# Antibody substitutions against a GntR family regulator

The target was a GntR family transcriptional regulator from Amedibacillus dolichus.

Target sequence: MNFQNERPIYLQIVEQMEMKIMSGYYPKGSKLPTVRELAMQYKVNPNTMQKAFVELEQRGLVFAKRTSGRYVSENESVIENVKQQAAKAKTQEYIRYVRQLGLEEEDILRLFKECGKGENDEHS

Starting antibody Fv, numbered sequentially along each chain: VH: EVQLVQSGAEVKKPGESLKISCKGSGYRFSLYIIGWVRQMPGKGLEWMGDIYPEFGWKTYSEKFKVQVTISADKSISTAYLQWSSLKASDTAMYYCARSRNRVGYNATRALAYWGQGTLVTVSS VL: DIVMTQTPLSLSVTPGQPASISCRSSQSLLTSDGKSRVHWYLQKPGQSPQLLIYKVSNRASGVPDRFSGSGSGTDFTLKISRVEAEDVGVYYCSQSQSIPITFGQGTKVEIK

Modelled complex:
Amino acid sequence: MNFQNERPIYLQIVEQMEMKIMSGYYPKGSKLPTVRELAMQYKVNPNTMQKAFVELEQRGLVFAKRTSGRYVSENESVIENVKQQAAKAKTQEYIRYVRQLGLEEEDILRLFKECGKGENDEHS
Amino acid sequence: EVQLVQSGAEVKKPGESLKISCKGSGYRFSLYIIGWVRQMPGKGLEWMGDIYPEFGWKTYSEKFKVQVTISADKSISTAYLQWSSLKASDTAMYYCARSRNRVGYNATRALAYWGQGTLVTVSS
Amino acid sequence: DIVMTQTPLSLSVTPGQPASISCRSSQSLLTSDGKSRVHWYLQKPGQSPQLLIYKVSNRASGVPDRFSGSGSGTDFTLKISRVEAEDVGVYYCSQSQSIPITFGQGTKVEIK
Repeated sequence: MNFQNERPIYLQIVEQMEMKIMSGYYPKGSKLPTVRELAMQYKVNPNTMQKAFVELEQRGLVFAKRTSGRYVSENESVIENVKQQAAKAKTQEYIRYVRQLGLEEEDILRLFKECGKGENDEHS
Repeated sequence: EVQLVQSGAEVKKPGESLKISCKGSGYRFSLYIIGWVRQMPGKGLEWMGDIYPEFGWKTYSEKFKVQVTISADKSISTAYLQWSSLKASDTAMYYCARSRNRVGYNATRALAYWGQGTLVTVSS
Repeated sequence: DIVMTQTPLSLSVTPGQPASISCRSSQSLLTSDGKSRVHWYLQKPGQSPQLLIYKVSNRASGVPDRFSGSGSGTDFTLKISRVEAEDVGVYYCSQSQSIPITFGQGTKVEIK
């Protein structure tokens, strides 16, 4: 993972871990890799990774079981709320950017529909 | 139709490197987890690790994390399993397998589609 | 690591008779929706494994309804209501609820 210099490294790890949780790559209720394993994976010192875990716990996405390690929350409402807030934030960012380009509401809606049409999924 | 086609059987000597491949077709390759499973002669199945090609997210079994490298090239829909230095104890059948669901849809690592296997023989 | 223990390890069945395979996890696999990430695979002789049942009780595409799965917590069962000659092979349970994914030892099913 390549880190940006402008933001704390541990928050960038939090964002990556959030995406893994929200996407279901780390399923609800699953056991997470240890601090040491993730620190090695992200190529950061364990203190930085520990700080990222503290933040994830504060956000309700991760919890610790005494002596057993850390787990993804089983609370679907918490995970869904985080998903909705993240999606809203990106949508607001998109709208602000497009307005800076001088496009109007009709253009924003048209572009969203156009770019979205090629992304059909087969549900199973 | 979903297919996973693996590279052919390999006969190697201890200390040699090896990279075997798994090419996926009939689906959007980058959106599904591809796992690697070892089966030693006459033995059961062992999960080695997996990759989510869309973002290059990898997870390894602790047993295998220093022995192999898992990678993918989504531009050619191919996942790889690689050894830098083979041992005789690496003699086994190696399967790639795709998760049932794409990431983001009630994802589980139920392995719904399997390659034909790559037999690796390591002997002096 | 979560150990998945299968019993029996070998099973010899008269054609048309039922078969049952047990899988026990070393720790509880309960989930909030009641569907643990426990799966069943069949490896027929000389073939790759194939998914039979996912999340305890859901049949994979193309799997006959004579295969059924059940269980909760630590105890899971695969049942074959009437064993056919094509059902011969090694059956594996697996859990994907915790990393690493682990498999049971396998149950070899043969026809008498």

All structures and binding effects here were computed rather than measured.

## Design 1: light Arg37 to Phe, light Ser98 to Arg

The predicted call for this pair was little change in binding. Light Arg98 touched target Gly29 and formed a salt bridge with target Glu74, while light Phe37 lost the old arginine's faint contact with target Pro27 and Lys28. The starting antibody remained the baseline.

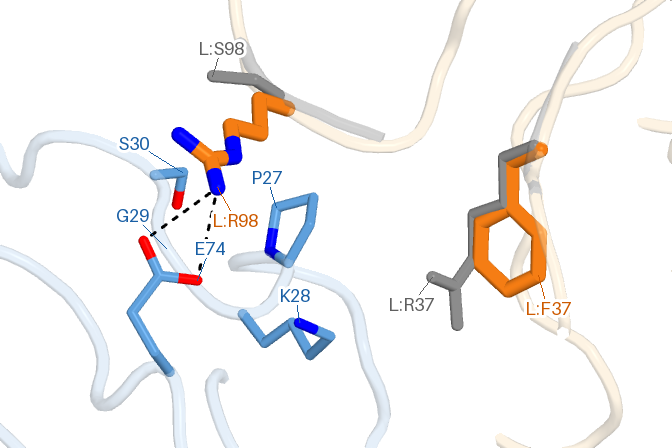
Light Ser98 to Arg and Arg37 to Phe, overlaid near target Pro27, Gly29 and Glu74, with old side chains gray, new ones orange and target residues blue. Each close-up shows one of several predicted models, with close polar atoms joined by dashes; the text goes by what most predictions agree on, which may be fewer bonds.

## Design 2: heavy Arg28 to Lys, heavy Arg109 to Lys

In summary, these substitutions moved predicted binding in neither direction. Heavy Lys28 kept the salt bridge to target Glu119, and heavy Lys109 the hydrogen bond to the target Tyr25 backbone. Lysine, also positive, apparently did arginine's job. The baseline stood.

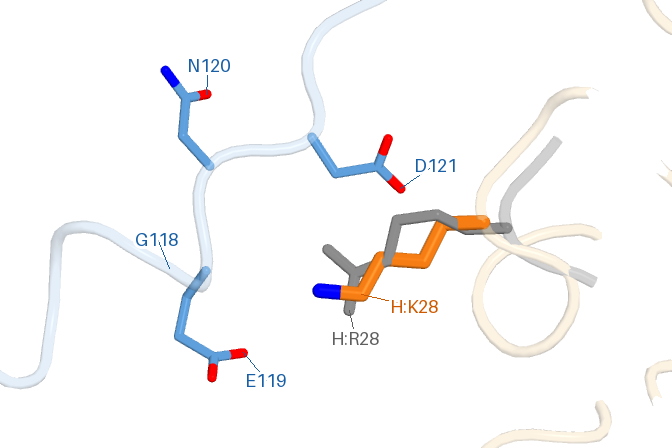
Heavy Arg28 to Lys beside target Glu119 and Asp121.

## Design 3: heavy Trp57 to Phe, light Thr31 to Leu

These substitutions improved predicted affinity and entered the baseline. The smaller ring of heavy Phe57 still lay against target Met19, Lys20 and Tyr25. Nonpolar light Leu31 rested on target Gly29, whereas threonine had only grazed target Glu74. Heavy Asp50 gained a hydrogen bond to target Tyr25, and heavy Tyr105 reached target Lys28 and Ser73. Neither substitution could be credited alone.

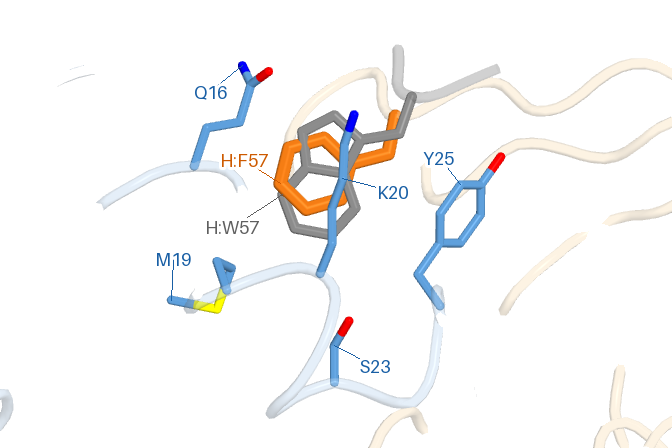
Heavy Trp57 to Phe beside target Met19, Lys20 and Tyr25.

## Design 4: heavy Lys58 to Ile, heavy Tyr105 to Arg

This pair was modelled as a probable wash and was not kept. Heavy position 58 exchanged marginal contact with target Tyr25 for a backbone hydrogen bond to target Gln41. Heavy Arg105 lost tyrosine's packing against target Lys28, Glu76 and Ile79, but a salt bridge to that glutamate may have compensated.

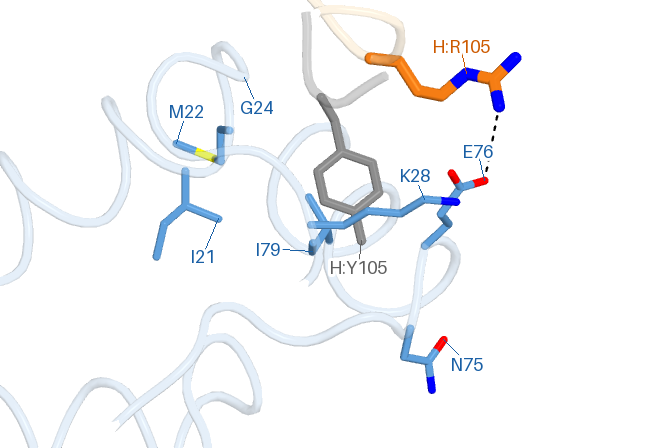
Heavy Tyr105 to Arg near target Lys28, Glu76 and Ile79.

## Design 5: heavy Phe55 to Leu, light Gln97 to His

I read this pair as a predicted gain, and both joined the baseline. Heavy Leu55 preserved the hydrophobic contact with target Met19. Light Gln97 had merely brushed target Ser30, whereas histidine made a backbone-to-backbone hydrogen bond with target Lys31, perhaps by shifting the loop.

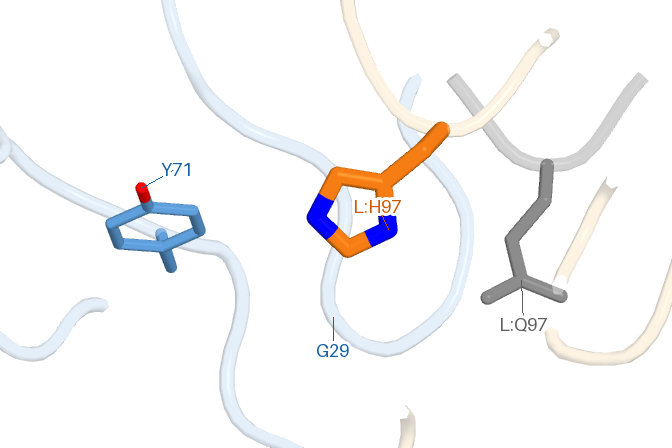
Light Gln97 to His near target Gly29 and Tyr71.

## Design 6: heavy Tyr105 to Arg, light His97 to Met

The predicted call was reduced binding, so the baseline held. Light Met97 kept the backbone bond to target Lys31. Heavy Arg105 gave up tyrosine's packing and hydrogen bonds around target Lys28 and Ser73 through Glu76, pairing with target Glu80 near positively charged target Lys83. That loss plausibly hurt, although the same arginine had been tolerated in design 4, with a different partner and baseline.

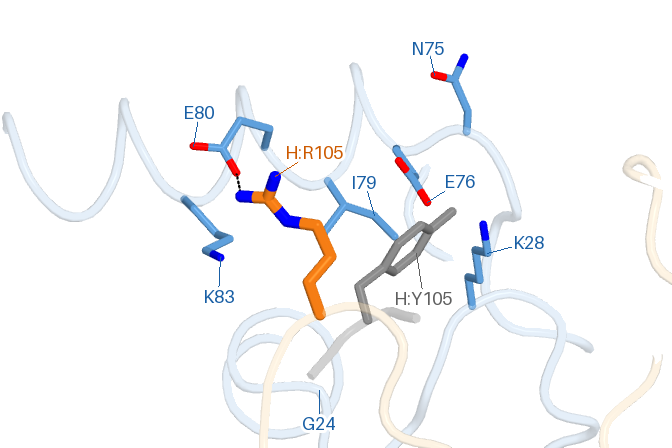
Heavy Tyr105 to Arg near target Glu76, Glu80 and Lys83.

## Design 7: heavy Phe57 to Leu, heavy Val103 to His

Predicted binding went sharply downward, and the pair was dropped. Heavy Phe57 had contacted target Met19, Lys20 and Tyr25, and heavy Val103 had met target Gly24 and Tyr25. The variant could not be placed reliably, leaving no new contacts to explain the fall.

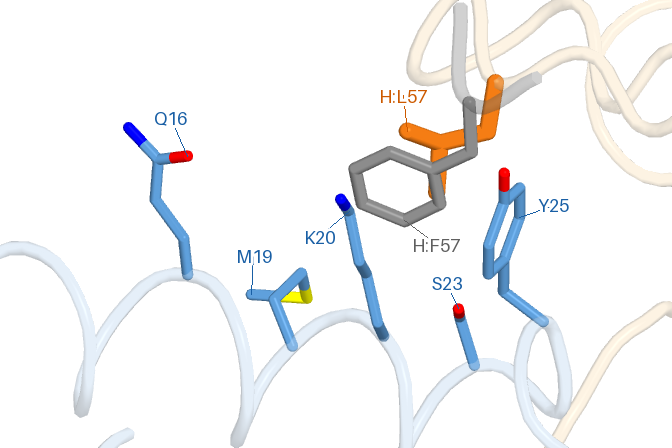
Heavy Phe57 to Leu with target Met19, Lys20 and Tyr25.

## Design 8: heavy Arg28 to Ser, light Leu31 to Gly

These substitutions weakened predicted affinity and were discarded. Heavy Arg28 had leaned on target His123, and light Leu31 on target Gly29. Neither replacement held a lasting contact, probably for lack of reach.

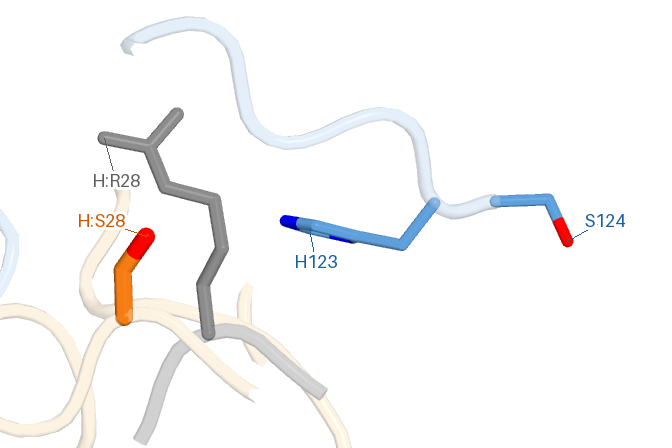
Heavy Arg28 to Ser near target His123 and Ser124.

## Design 9: heavy Val103 to Trp, heavy Asn106 to His

This pair was a large computed impairment, and the baseline stayed. Heavy Val103 had sat against target Gly24 and Tyr25, while heavy Asn106 hydrogen-bonded to target Glu76. Bulkier rings may have crowded the interface, but no dependable model of the complex emerged to show it.

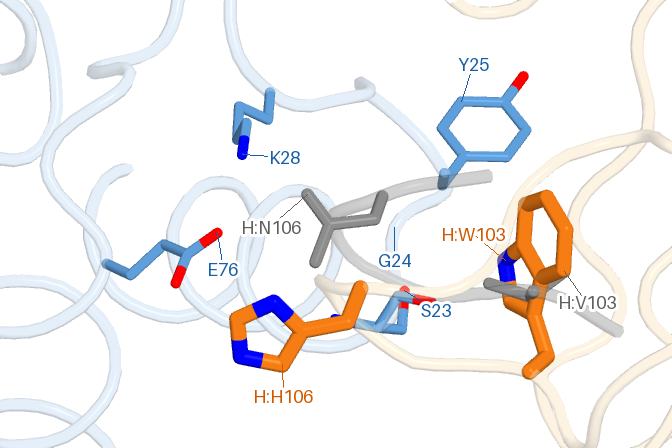
Heavy Val103 to Trp and Asn106 to His with target Gly24, Tyr25 and Glu76.

## Design 10: heavy Phe57 to Asp, light Ser98 to Tyr

As I saw it, this pair was a major predicted loss, and neither was kept. The binding arrangement became uncertain. Aspartate may have been too polar for the patch around target Met19 and Tyr25, or tyrosine too large for serine's place against target Lys31.

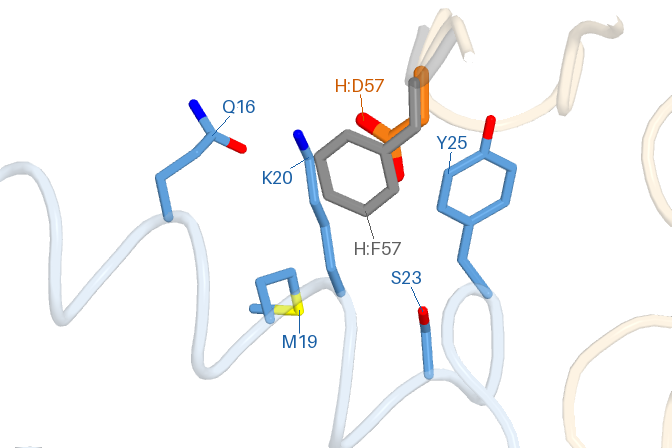
Heavy Phe57 to Asp, overlaid on the baseline pose, with target Met19, Lys20 and Tyr25.

## Design 11: heavy Ile33 to Val, heavy Tyr105 to Asp

The predicted call was weaker binding, leaving the baseline unchanged. Heavy Val33 still touched target Tyr25, but heavy Asp105 kept none of tyrosine's contacts. A short acidic side chain probably suited the neighbourhood of target Glu74 and Glu76 poorly.

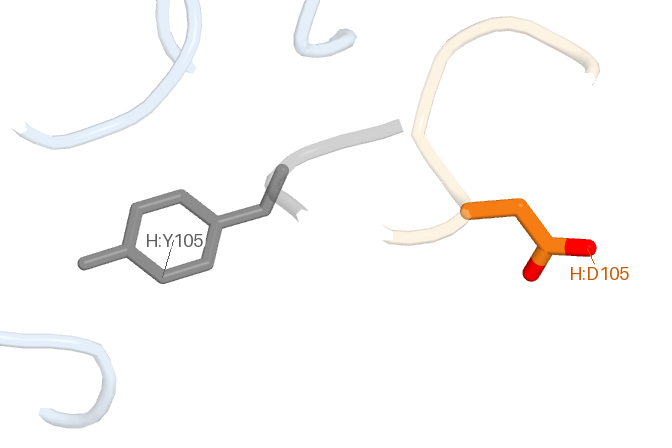
Heavy Tyr105 to Asp, with the old binder overlaid on the new pose and no target residue near enough to draw.

## Design 12: heavy Val103 to Pro, light Ser98 to Ala

The direction of predicted binding was upward, making this the baseline. Heavy Pro103 retained valine's contact with target Gly24 but not Tyr25, and light Ala98 stayed against target Lys31. Heavy Gly104 gained a backbone-to-backbone bond with target Gly24, and light Ile99 met target Tyr26, although heavy Asn106 released target Glu76. Proline's rigidity may have steadied the loop, but it was not tested alone.

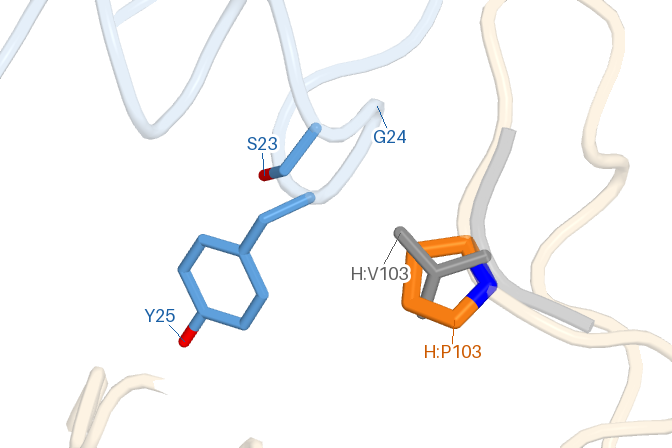
Heavy Val103 to Pro beside target Ser23, Gly24 and Tyr25.

## Design 13: heavy Asp50 to Leu, light Ser32 to Lys

These substitutions lowered expected affinity and were set aside. Heavy Leu50 still touched target Tyr25, and light Lys32 target Glu74, but each lost a side-chain hydrogen bond, a plausible cost. Despite its charge, lysine formed no salt bridge.

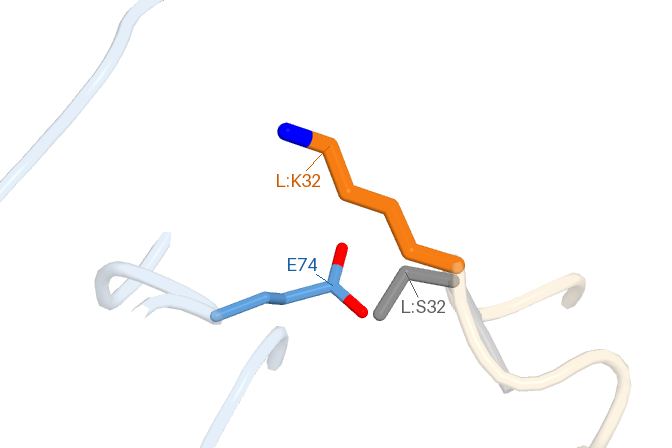
Light Ser32 to Lys beside target Glu74.

## Design 14: heavy Arg109 to Asp, light Ser32 to Arg

This pair was modelled as a probable impairment, so the baseline remained. Heavy Asp109 lost arginine's bond to the target Tyr25 backbone and only skimmed target Pro27. Light Arg32, like lysine, forfeited serine's side-chain bond to target Glu74, suggesting that fit mattered more there than opposite charge.

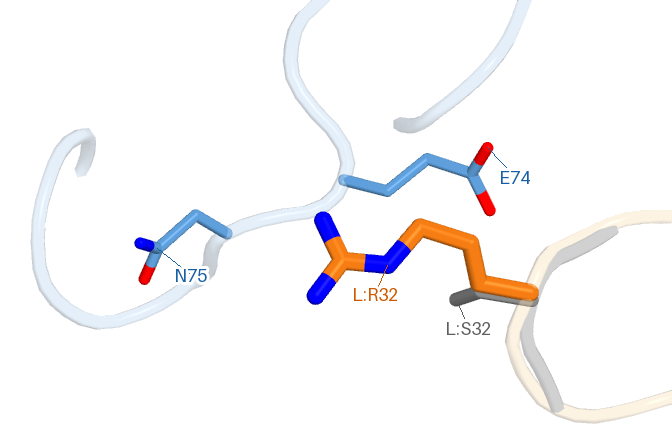
Light Ser32 to Arg beside target Glu74 and Asn75.

## Design 15: heavy Phe57 to Ile, light Asp33 to Ile

I took this pair as a large predicted loss, and it was not retained. Heavy Ile57 reached target Lys20 and Tyr25 but no longer Met19. Light Ile33 replaced a salt bridge to target Lys28 with a backbone hydrogen bond. The missing ring, the missing charge or both could have been responsible.

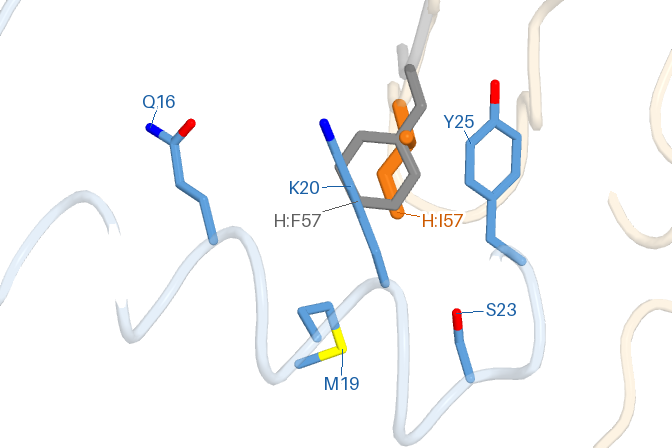
Heavy Phe57 to Ile near target Met19, Lys20 and Tyr25.

## The substitutions carried forward

Design 12 was the best overall, predicted to bind far better than the start, with moderate confidence in its interface. It carried heavy Phe55 to Leu, Trp57 to Phe and Val103 to Pro, plus light Thr31 to Leu, Gln97 to His and Ser98 to Ala.

Final sequence: VH: EVQLVQSGAEVKKPGESLKISCKGSGYRFSLYIIGWVRQMPGKGLEWMGDIYPELGFKTYSEKFKVQVTISADKSISTAYLQWSSLKASDTAMYYCARSRNRPGYNATRALAYWGQGTLVTVSS VL: DIVMTQTPLSLSVTPGQPASISCRSSQSLLLSDGKSRVHWYLQKPGQSPQLLIYKVSNRASGVPDRFSGSGSGTDFTLKISRVEAEDVGVYYCSQSHAIPITFGQGTKVEIK

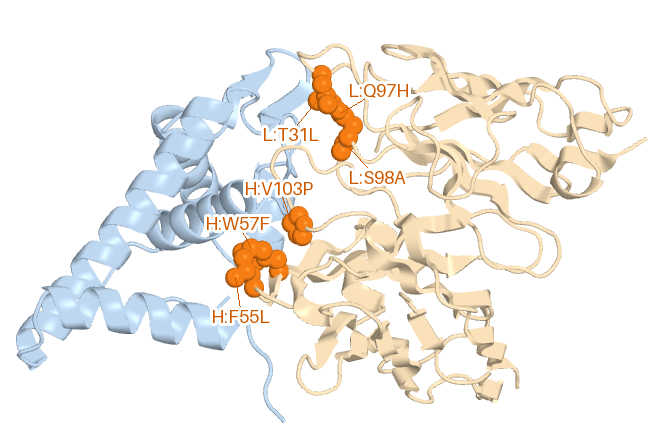
The final complex, with the target pale blue, the binder pale orange and substituted side chains as orange spheres.

## What the predictions favored

Because substitutions came in pairs, preferences at single positions remained inferences. Around target Met19, Lys20 and Tyr25, the predictions favored an aromatic heavy Phe57, supported by heavy Ile33, Tyr52 and Leu55, with hydrogen bonds from heavy Asp50, Thr59 and Arg109. Compact heavy Pro103 suited target Gly24, while heavy Tyr105 spanned target Lys28 and the region around Glu76.

On the light chain, they favored nonpolar Leu31 against target Gly29, small polar Ser32 at target Glu74, acidic Asp33 opposite target Lys28, and His97 with small Ala98 beside target Lys31.

The choices to avoid appeared in designs with weaker predicted binding: nonaromatic residues at heavy 57, bulky rings at heavy 103, aspartate at heavy 105 or 109, long basic side chains at light 32, and hydrophobic replacements for heavy Asp50 or light Asp33.